Designing an antibody Fv against Suppressor of Hairless

The target is the IPT/TIG domain of Drosophila melanogaster Suppressor of Hairless: PIVNSLNLNGGGDVAMLELSGDNFTPHLQVWFGDVEAETMYRCTETLLCVVPEISQFRGEWLWVRQPTQVPISLVRNDGIIYATGLTFTYT

Our starting heavy and light chains, each numbered sequentially, are: VH: EVQLVQSGAEVKKPGSSVKVSCKASGGNFRDLSISWVRQAPGQGLEWMGVIIPLFGKTNYAQKFQGRVTITADESTSTAYMELSSLRSEDTAVYYCARYEVGEETGELTFYWGQGTLVTVSS VL: NFMLTQPHSVSESPGKTVTISCTRSSGSIIDSYVQWYQQRPGSAPTTVIYDGSKRPSGVPDRFSGSIDSSSNSASLTISGLKTEDEADYYCQSYDDSTKSFVFGGGTKLTVL

Predicted starting complex, target first:
């Protein structure tokens, strides 16, 4: 799988991230840093996920106070990690 | 080119511990998962556990829970497997293994270290 | 969790075809990513099949893999057997419930 772009579709209480790319399968989960996001498969070119609340990051609680970039990874259900090369920035 | 180079053979007494190193070159160490697999003489492959440095996560096979510790040092691109309370049945060749996903092809390529013989004898 | 069962040994003549089975004891194999490894004596394993049926670069096309949902098994098929194919072969899959890799017991292939 290859991720070409990220599109934030925010409305109401829940921000959704659309991942556009190629070769997606239903066996992929989107990870924001070390936090797994709820992921929905749409087609081979599109994944949707719920952007995790910044409070879910348990590494440094400074993440909550100083928003920063987190890497986006796709993780296959057997643990294979696809680095996307993309980051998501919390504002 | 990804290479996995392991530390040399060791002879240990029962009740002691061993720590085997696995230095990765090539690729991005942080984005890798590194598994440890052992093989007793004349026996099959047995998975021991994995570390995923990007996530800071480890998982261990139930059989080794409490005796195995897998760590990683990102600054040296080296993973470690420590097995404690050694017994004679822990005599085996210990392998580290990891996979790399081809950027253009999506092809999985598996790399195995050369193996480290650990002999546990009295 | 589950086990992967392989025959202990198989043998066949050069030029012929052999199939090595790998049966999953519980849960469906069709949703699994099955790898096959070849190990010659004194050497580290190498991958001959990944993701059930895919062949890494450099692996001869006489190696093939398949998944059979009705028997809940994976198969490694080697056609045109050569003496150099004599080795131990292991299947491997992933147990999502324990987050663990599972290896089959291994199959010794003898080419006579």
């Amino acid at each position: 799988p290859i991720v070409n772009s990220l599109n934030l579709n925010g409305g109401g209480d829940v921000a959704m991230l659309e991942l556009s790319g190629d070769n997606f399968t239903p066996h992929l989960q989107v990870w924001f840093g070390d936090v797994e996001a709820e992921t929905m498969y749409r087609c081979t070119e599109t994944l949707l996920c719920v952007v995790p609340e910044i409070s879910q990051f348990r590494g440094e609680w400074l993440w909550v106070r100083q928003p920063t970039q987190v890497p986006i990874s796709l993780v296959r259900n057997d643990g294979i990690i696809y680095a996307t090369g993309l980051t998501f920035t919390y504002t | 080119e990804v290479q996995l180079v392991q530390s040399g053979a060791e002879v240990k007494k029962p009740g002691s511990s061993v720590k085997v190193s696995c230095k990765a070159s090539g690729g991005n160490f942080r984005d890798l998962s590194i598994s440890w697999v052992r093989q007793a003489p004349g026996q099959g492959l047995e998975w021991m556990g994995v570390i995923i440095p990007l996530f800071g996560k480890t998982n261990y096979a139930q059989k080794f829970q409490g005796r195995v510790t897998i760590t990683a040092d990102e600054s040296t691109s080296t993973a470690y497997m420590e097995l404690s309370s050694l017994r004679s049945e822990d005599t085996a060749v210990y392998y580290c293994a990891r996979y790399e996903v081809g950027e253009e092809t999506g092809e999985l390529t598996f790399y195995w270290g050369q193996g480290t013989l650990v002999t546990v004898s009295s | 969790n589950f086990m992967l069962t392989q025959p202990h040994s198989v043998s066949e003549s050069p030029g012929k075809t052999v199939t090595i089975s790998c049966t999953r004891s519980s849960g469906s194999i069709i949703d699994s990513y099955v790898q096959w490894y070849q190990q010659r004596p004194g050497s580290a394993p190498t991958t001959v099949i990944y993701d059930g049926s895919k062949r890494p670069s450099g692996v001869p096309d006489r190696f093939s893999g398949s998944i059979d949902s009705s028997s809940n098994s994976a198969s490694l098929t080697i056609s045109g057997l050569k003496t150099e194919d004599e080795a131990d072969y292991y299947c491997q899959s992933y147990d999502d419930s324990t987050k663990s890799f599972v290896f089959g017991g291994g199959t010794k292939l003898t080419v006579l």

All structures and binding changes here are computed by a prediction model, with nothing measured in the lab.

Step 1. We change heavy phenylalanine 55 to glutamate, heavy glutamate 103 to tryptophan and light tyrosine 94 to lysine. Heavy Phe55 rests against target Trp31, Gly33, Asp34, Val75 and Ile81, heavy Glu103 grazes target Ile2, and light Tyr94 meets target Asn77 and Asp78. The result ranks far worse than the start, which remains our baseline. No reliable pose emerges, but putting a charge on a largely hydrophobic patch is one plausible cost.

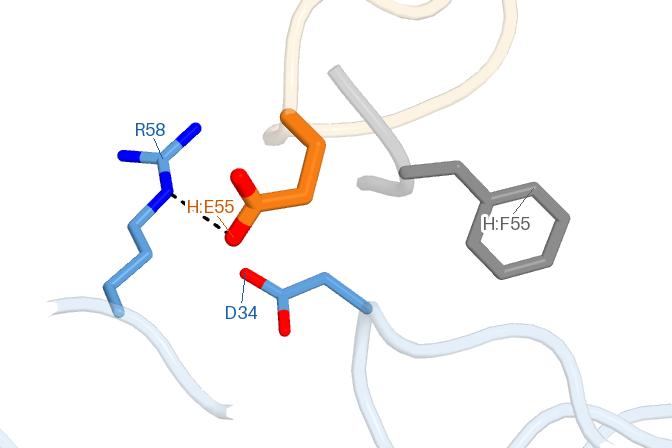
Heavy phenylalanine 55 to glutamate near target Asp34 and Arg58, with the old binder overlaid on the new pose, the old side chain gray, the new orange and target residues blue. These views use one predicted model apiece and draw its polar contacts as dashes; the discussion ignores those that don't recur across predictions.

Step 2. Next come heavy tyrosine 99 to methionine, light tyrosine 33 to glutamate and light aspartate 51 to tyrosine. Heavy Tyr99 touches target Ile80, light Tyr33 lies against target His27, Arg76 and Asp78, and light Asp51 forms a salt bridge with that arginine. This is computed to be strongly unfavorable, and the binder's placement becomes uncertain. Removing the bridging charge could hurt, as could bringing an acid near target Asp78.

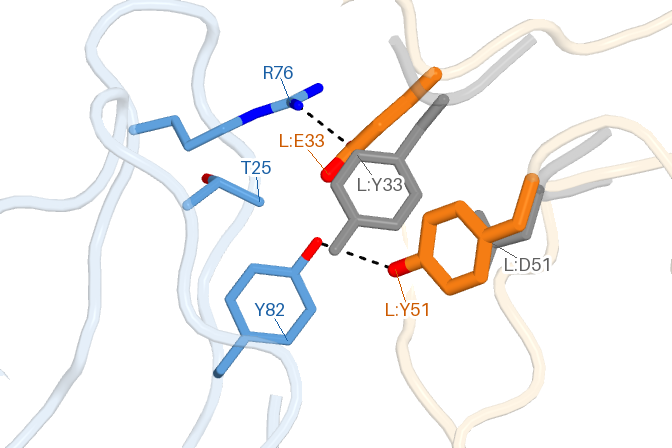
Light tyrosine 33 to glutamate and aspartate 51 to tyrosine, overlaid near target Thr25, Arg76 and Tyr82.

Step 3. We try heavy aspartate 31 to methionine and light aspartate 51 to proline. The first aspartate touches target Ala83, while the second pairs with target Arg76. The design ranks far worse and gives no dependable pose. Proline cannot keep the salt bridge and may distort its loop, though the methionine could also contribute.

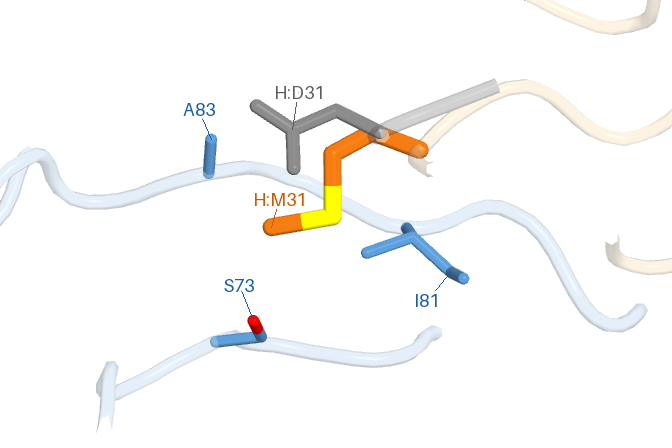
Heavy aspartate 31 to methionine, with target Ser73, Ile81 and Ala83.

Step 4. Now we change heavy valine 101 to isoleucine and light tyrosine 33 to glutamine. The valine sits against target Tyr82, the tyrosine against target His27, Arg76 and Asp78. The pair is computed to be highly unfavorable. Without trustworthy contacts, we can only suspect that losing a broad ring matters more than adding a carbon.

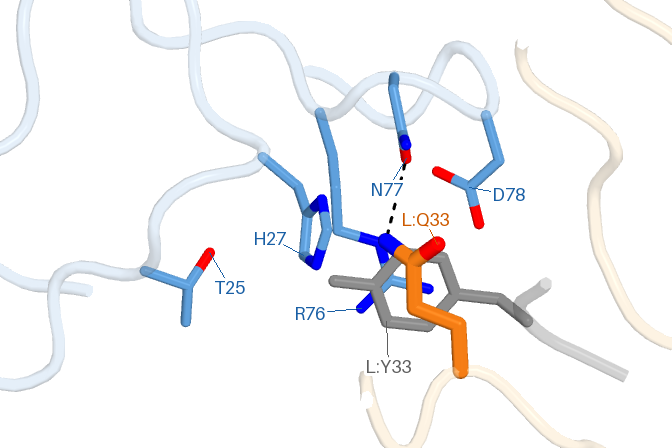
Light tyrosine 33 to glutamine, with target His27, Arg76 and Asp78.

Step 5. The replacements are heavy glutamate 103 to methionine, light tyrosine 33 to serine and light phenylalanine 101 to lysine. The tyrosine covers the patch around target Arg76, while the glutamate and phenylalanine just brush target Ile2 and Asp78, respectively. This ranks far worse, with the complex unresolved. Serine may be too small to stand in for the ring, although its effect is not isolated.

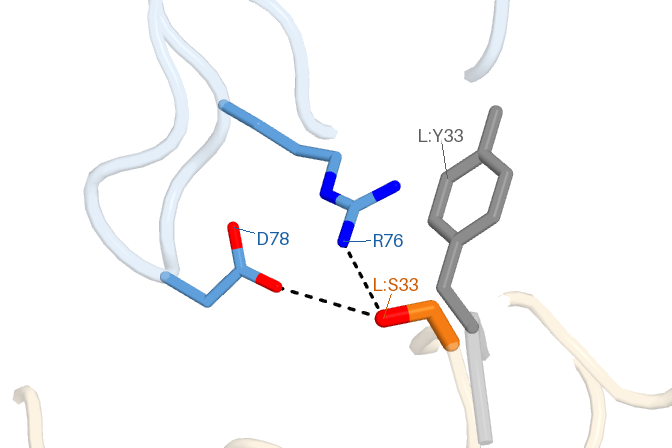
Light tyrosine 33 to serine, overlaid near target Arg76 and Asp78.

Step 6. We take light tyrosine 33 to histidine and light tyrosine 94 to histidine. Both tyrosines lean on the target loop containing Asn77 and Asp78. The outcome is computed to be unfavorable, and the pose is uncertain. A smaller, more polar ring seems a poor substitute at one or both sites.

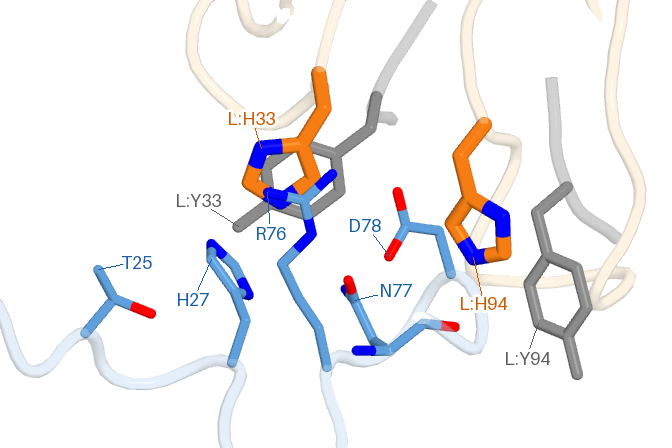
Light tyrosines 33 and 94 to histidine, with target His27, Arg76, Asn77 and Asp78.

Step 7. Consider heavy glycine 102 to valine with light proline 56 to serine. Neither original residue consistently touches the target. The design ranks about the same, so the baseline stays. The new residues make no lasting contact either, which may explain the tolerance. Elsewhere, heavy Arg30 gains contact with target Trp61 and Trp63, without evident benefit.

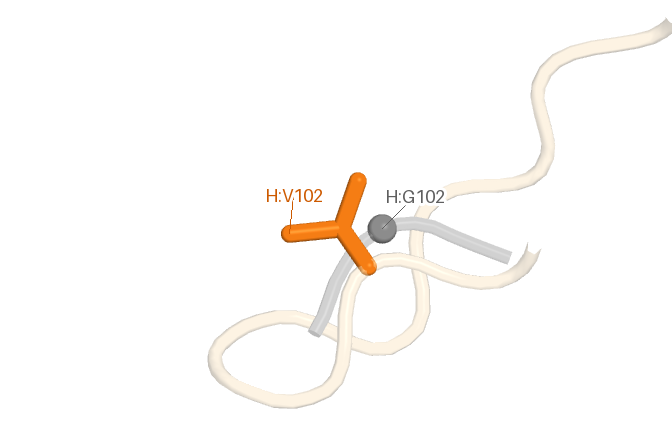
Heavy glycine 102 to valine, with no target residue close enough to draw.

Step 8. In CDR-H2, we change heavy leucine 54 to serine and heavy phenylalanine 55 to threonine. The leucine skims target Pro71 and Ser73, and the phenylalanine covers the patch around target Trp31, Val75 and Ile81. This ranks far worse. The model cannot place the binder reliably, perhaps because small polar side chains bury too little of that greasy surface.

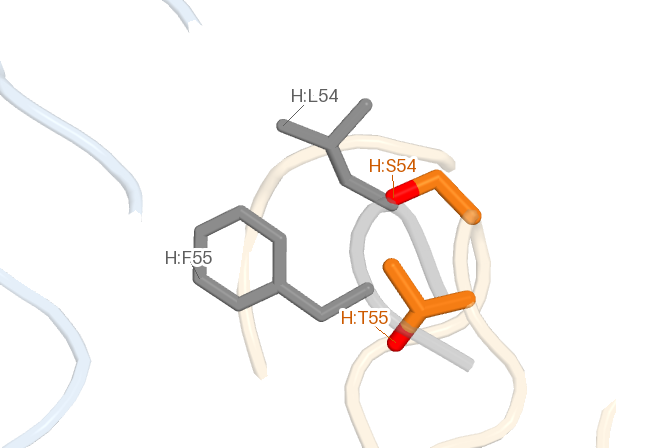
Heavy leucine 54 to serine and phenylalanine 55 to threonine, overlaid, with no target residue in drawing range.

Step 9. We combine heavy leucine 54 to phenylalanine, light tyrosine 33 to leucine and light phenylalanine 101 to tyrosine. Heavy Leu54 and light Phe101 make only glancing contacts, whereas light Tyr33 lies on target His27, Arg76 and Asp78. The combination is computed to be unfavorable and yields no convincing pose. Hydrophobicity alone may not suffice at light position 33, though the other replacements cloud that reading.

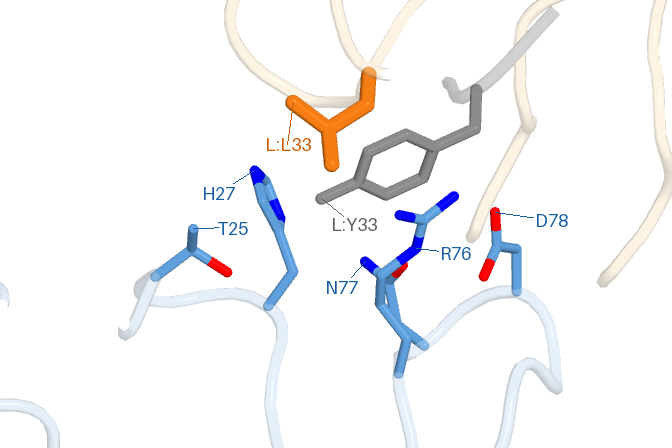
Light tyrosine 33 to leucine, with target His27, Arg76 and Asp78.

Step 10. We change heavy aspartate 31 to tyrosine and heavy valine 101 to tyrosine. The old residues touch target Ala83 and Tyr82, respectively. This ranks better and becomes the baseline. Heavy Tyr31 reaches target Ile81 as well as Ala83, and heavy Tyr101 stays against target Tyr82. Larger rings probably cover this hydrophobic strand more fully, but we cannot divide the credit.

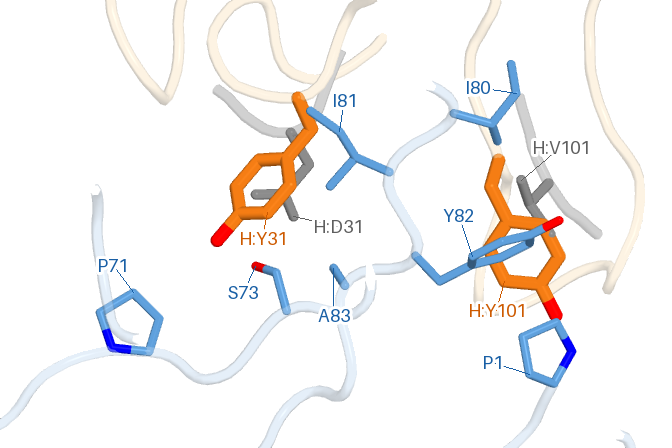
Heavy aspartate 31 and valine 101 to tyrosine, with target Ile80, Ile81, Tyr82 and Ala83.

Step 11. Next are heavy tyrosine 101 to serine, light tyrosine 94 to phenylalanine and light lysine 99 to asparagine. Heavy Tyr101 meets target Tyr82, and light Lys99 has no regular partner. Light Tyr94 touches target Asn77 and Asp78, hydrogen bonding to the former's backbone. The set is computed to be roughly neutral and is not kept. Heavy Ser101 still touches target Tyr82 and hydrogen bonds to the backbone of target Ile81 and Ala83. Light Phe94 keeps its packing without the hydrogen bond, while heavy Phe55 loses target Asp34 and Val75. Gains and losses may cancel.

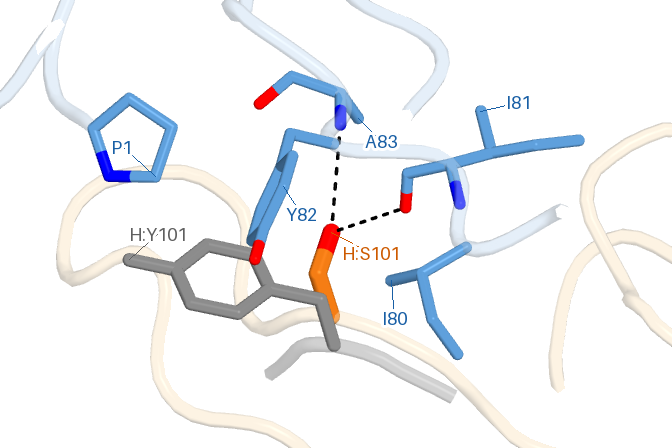
Heavy tyrosine 101 to serine, with target Ile81, Tyr82 and Ala83.

Step 12. We try heavy leucine 54 to tryptophan and heavy tyrosine 99 to tryptophan. In the baseline, these rest on target Ile81 and Ile80, respectively. The variant ranks worse. Heavy Trp99 keeps target Ile80, but heavy Trp54 trades target Ile81 for Pro71, and heavy Arg30 loses a salt bridge to target Glu60. One or both bulky rings may fit poorly along the strand.

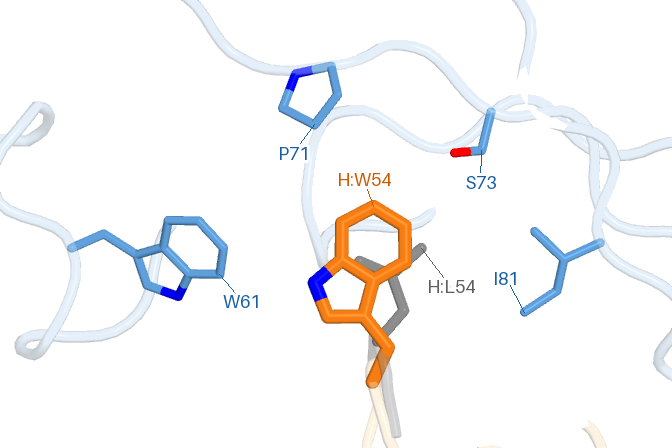
Heavy leucine 54 to tryptophan, with target Trp61, Pro71, Ser73 and Ile81.

Step 13. Here we change heavy arginine 30 to serine and heavy isoleucine 52 to leucine. The arginine pairs with target Glu60, and the isoleucine contacts target Gly79 and Ile81. The design ranks slightly better, and both replacements carry forward. Heavy Leu52 keeps the same partners, while heavy Ser30 gives up the salt bridge and only grazes target Ile81. These contacts do not explain the small gain.

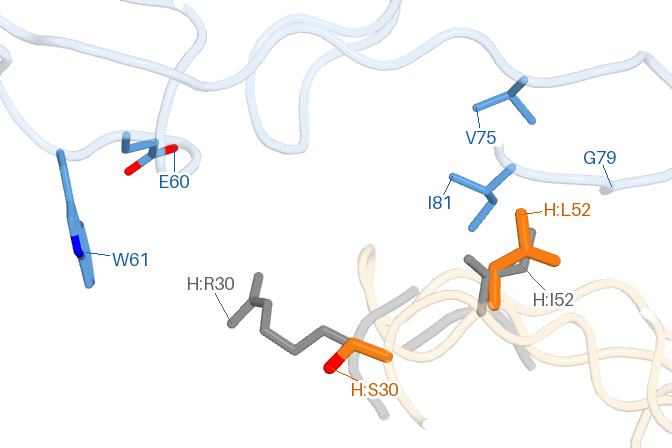
Heavy arginine 30 to serine and isoleucine 52 to leucine, with target Glu60, Gly79 and Ile81.

Step 14. In CDR-H3, we change heavy glycine 102 to valine, heavy leucine 108 to isoleucine and heavy phenylalanine 110 to histidine. Only the leucine has a consistent partner, target Ile80. This is computed to be strongly favorable, giving a new baseline. Heavy Ile108 keeps that partner, and the other two still have none. Light Tyr33 gains packing against target Asn77 and Asp78 and a hydrogen bond to the asparagine, while leaving target His27. Heavy Leu52 loses target Ile81. The benefit may be indirect, through a shift in how the chains sit, and no single replacement can claim it.

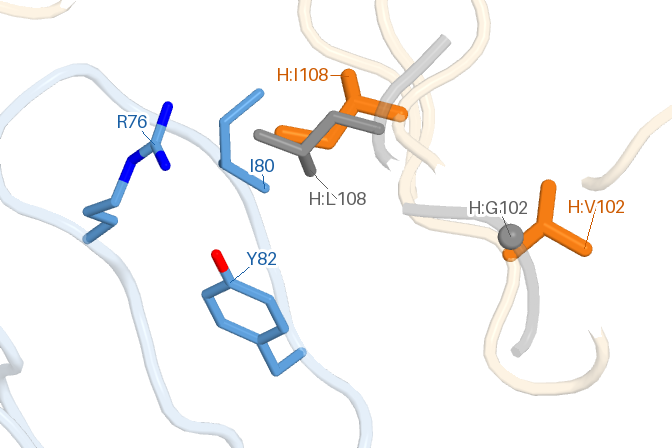
Heavy leucine 108 to isoleucine and glycine 102 to valine, with target Arg76, Ile80 and Tyr82.

Step 15. We combine heavy phenylalanine 29 to leucine, heavy serine 33 to asparagine and light threonine 98 to valine. The serine brushes target Gly79, and the others make no sustained contact. This ranks worse, so the baseline holds. Heavy Asn33 hydrogen bonds to the backbone of target Gly79, but heavy Leu52 loses that glycine, and heavy Tyr31 loses target Ile81 and Ala83. The lost packing may outweigh the gains.

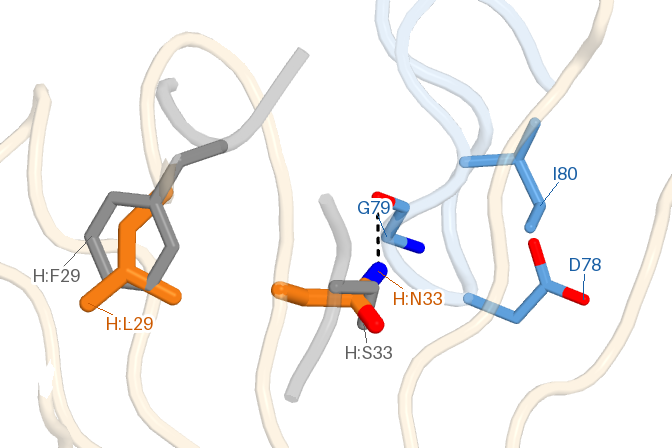
Heavy serine 33 to asparagine and phenylalanine 29 to leucine, with target Asp78, Gly79 and Ile80.

The best design carries the replacements from steps 10, 13 and 14, has a confidently predicted interface, and ranks far better than the start: VH: EVQLVQSGAEVKKPGSSVKVSCKASGGNFSYLSISWVRQAPGQGLEWMGVILPLFGKTNYAQKFQGRVTITADESTSTAYMELSSLRSEDTAVYYCARYEYVEETGEITHYWGQGTLVTVSS VL: NFMLTQPHSVSESPGKTVTISCTRSSGSIIDSYVQWYQQRPGSAPTTVIYDGSKRPSGVPDRFSGSIDSSSNSASLTISGLKTEDEADYYCQSYDDSTKSFVFGGGTKLTVL

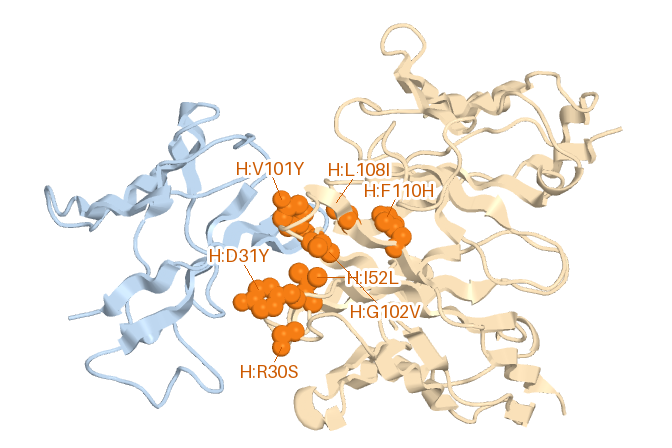
The final complex, with the target pale blue, the binder pale orange and side chains that differ from the start as orange spheres.

So what does this target want? The predictions favor hydrophobic coverage of its strand from Gly79 to Ala83, supplied here by heavy Tyr31, Leu52, Leu54, Tyr101 and Ile108, with heavy Phe55 extending onto target Trp31 and Val75. At heavy position 101, a serine that bonds to the target backbone may also serve. Around target Arg76 to Asp78, they favor tyrosine at light 33, aspartate at light 51, and tyrosine or perhaps phenylalanine at light 94.

They argue against small polar or charged residues at heavy 55 and light 33, losing the salt bridge to target Arg76, paired tryptophans at heavy 54 and 99, and giving up strand packing for a hydrogen bond. Since every step combines replacements, each of these preferences remains an inference.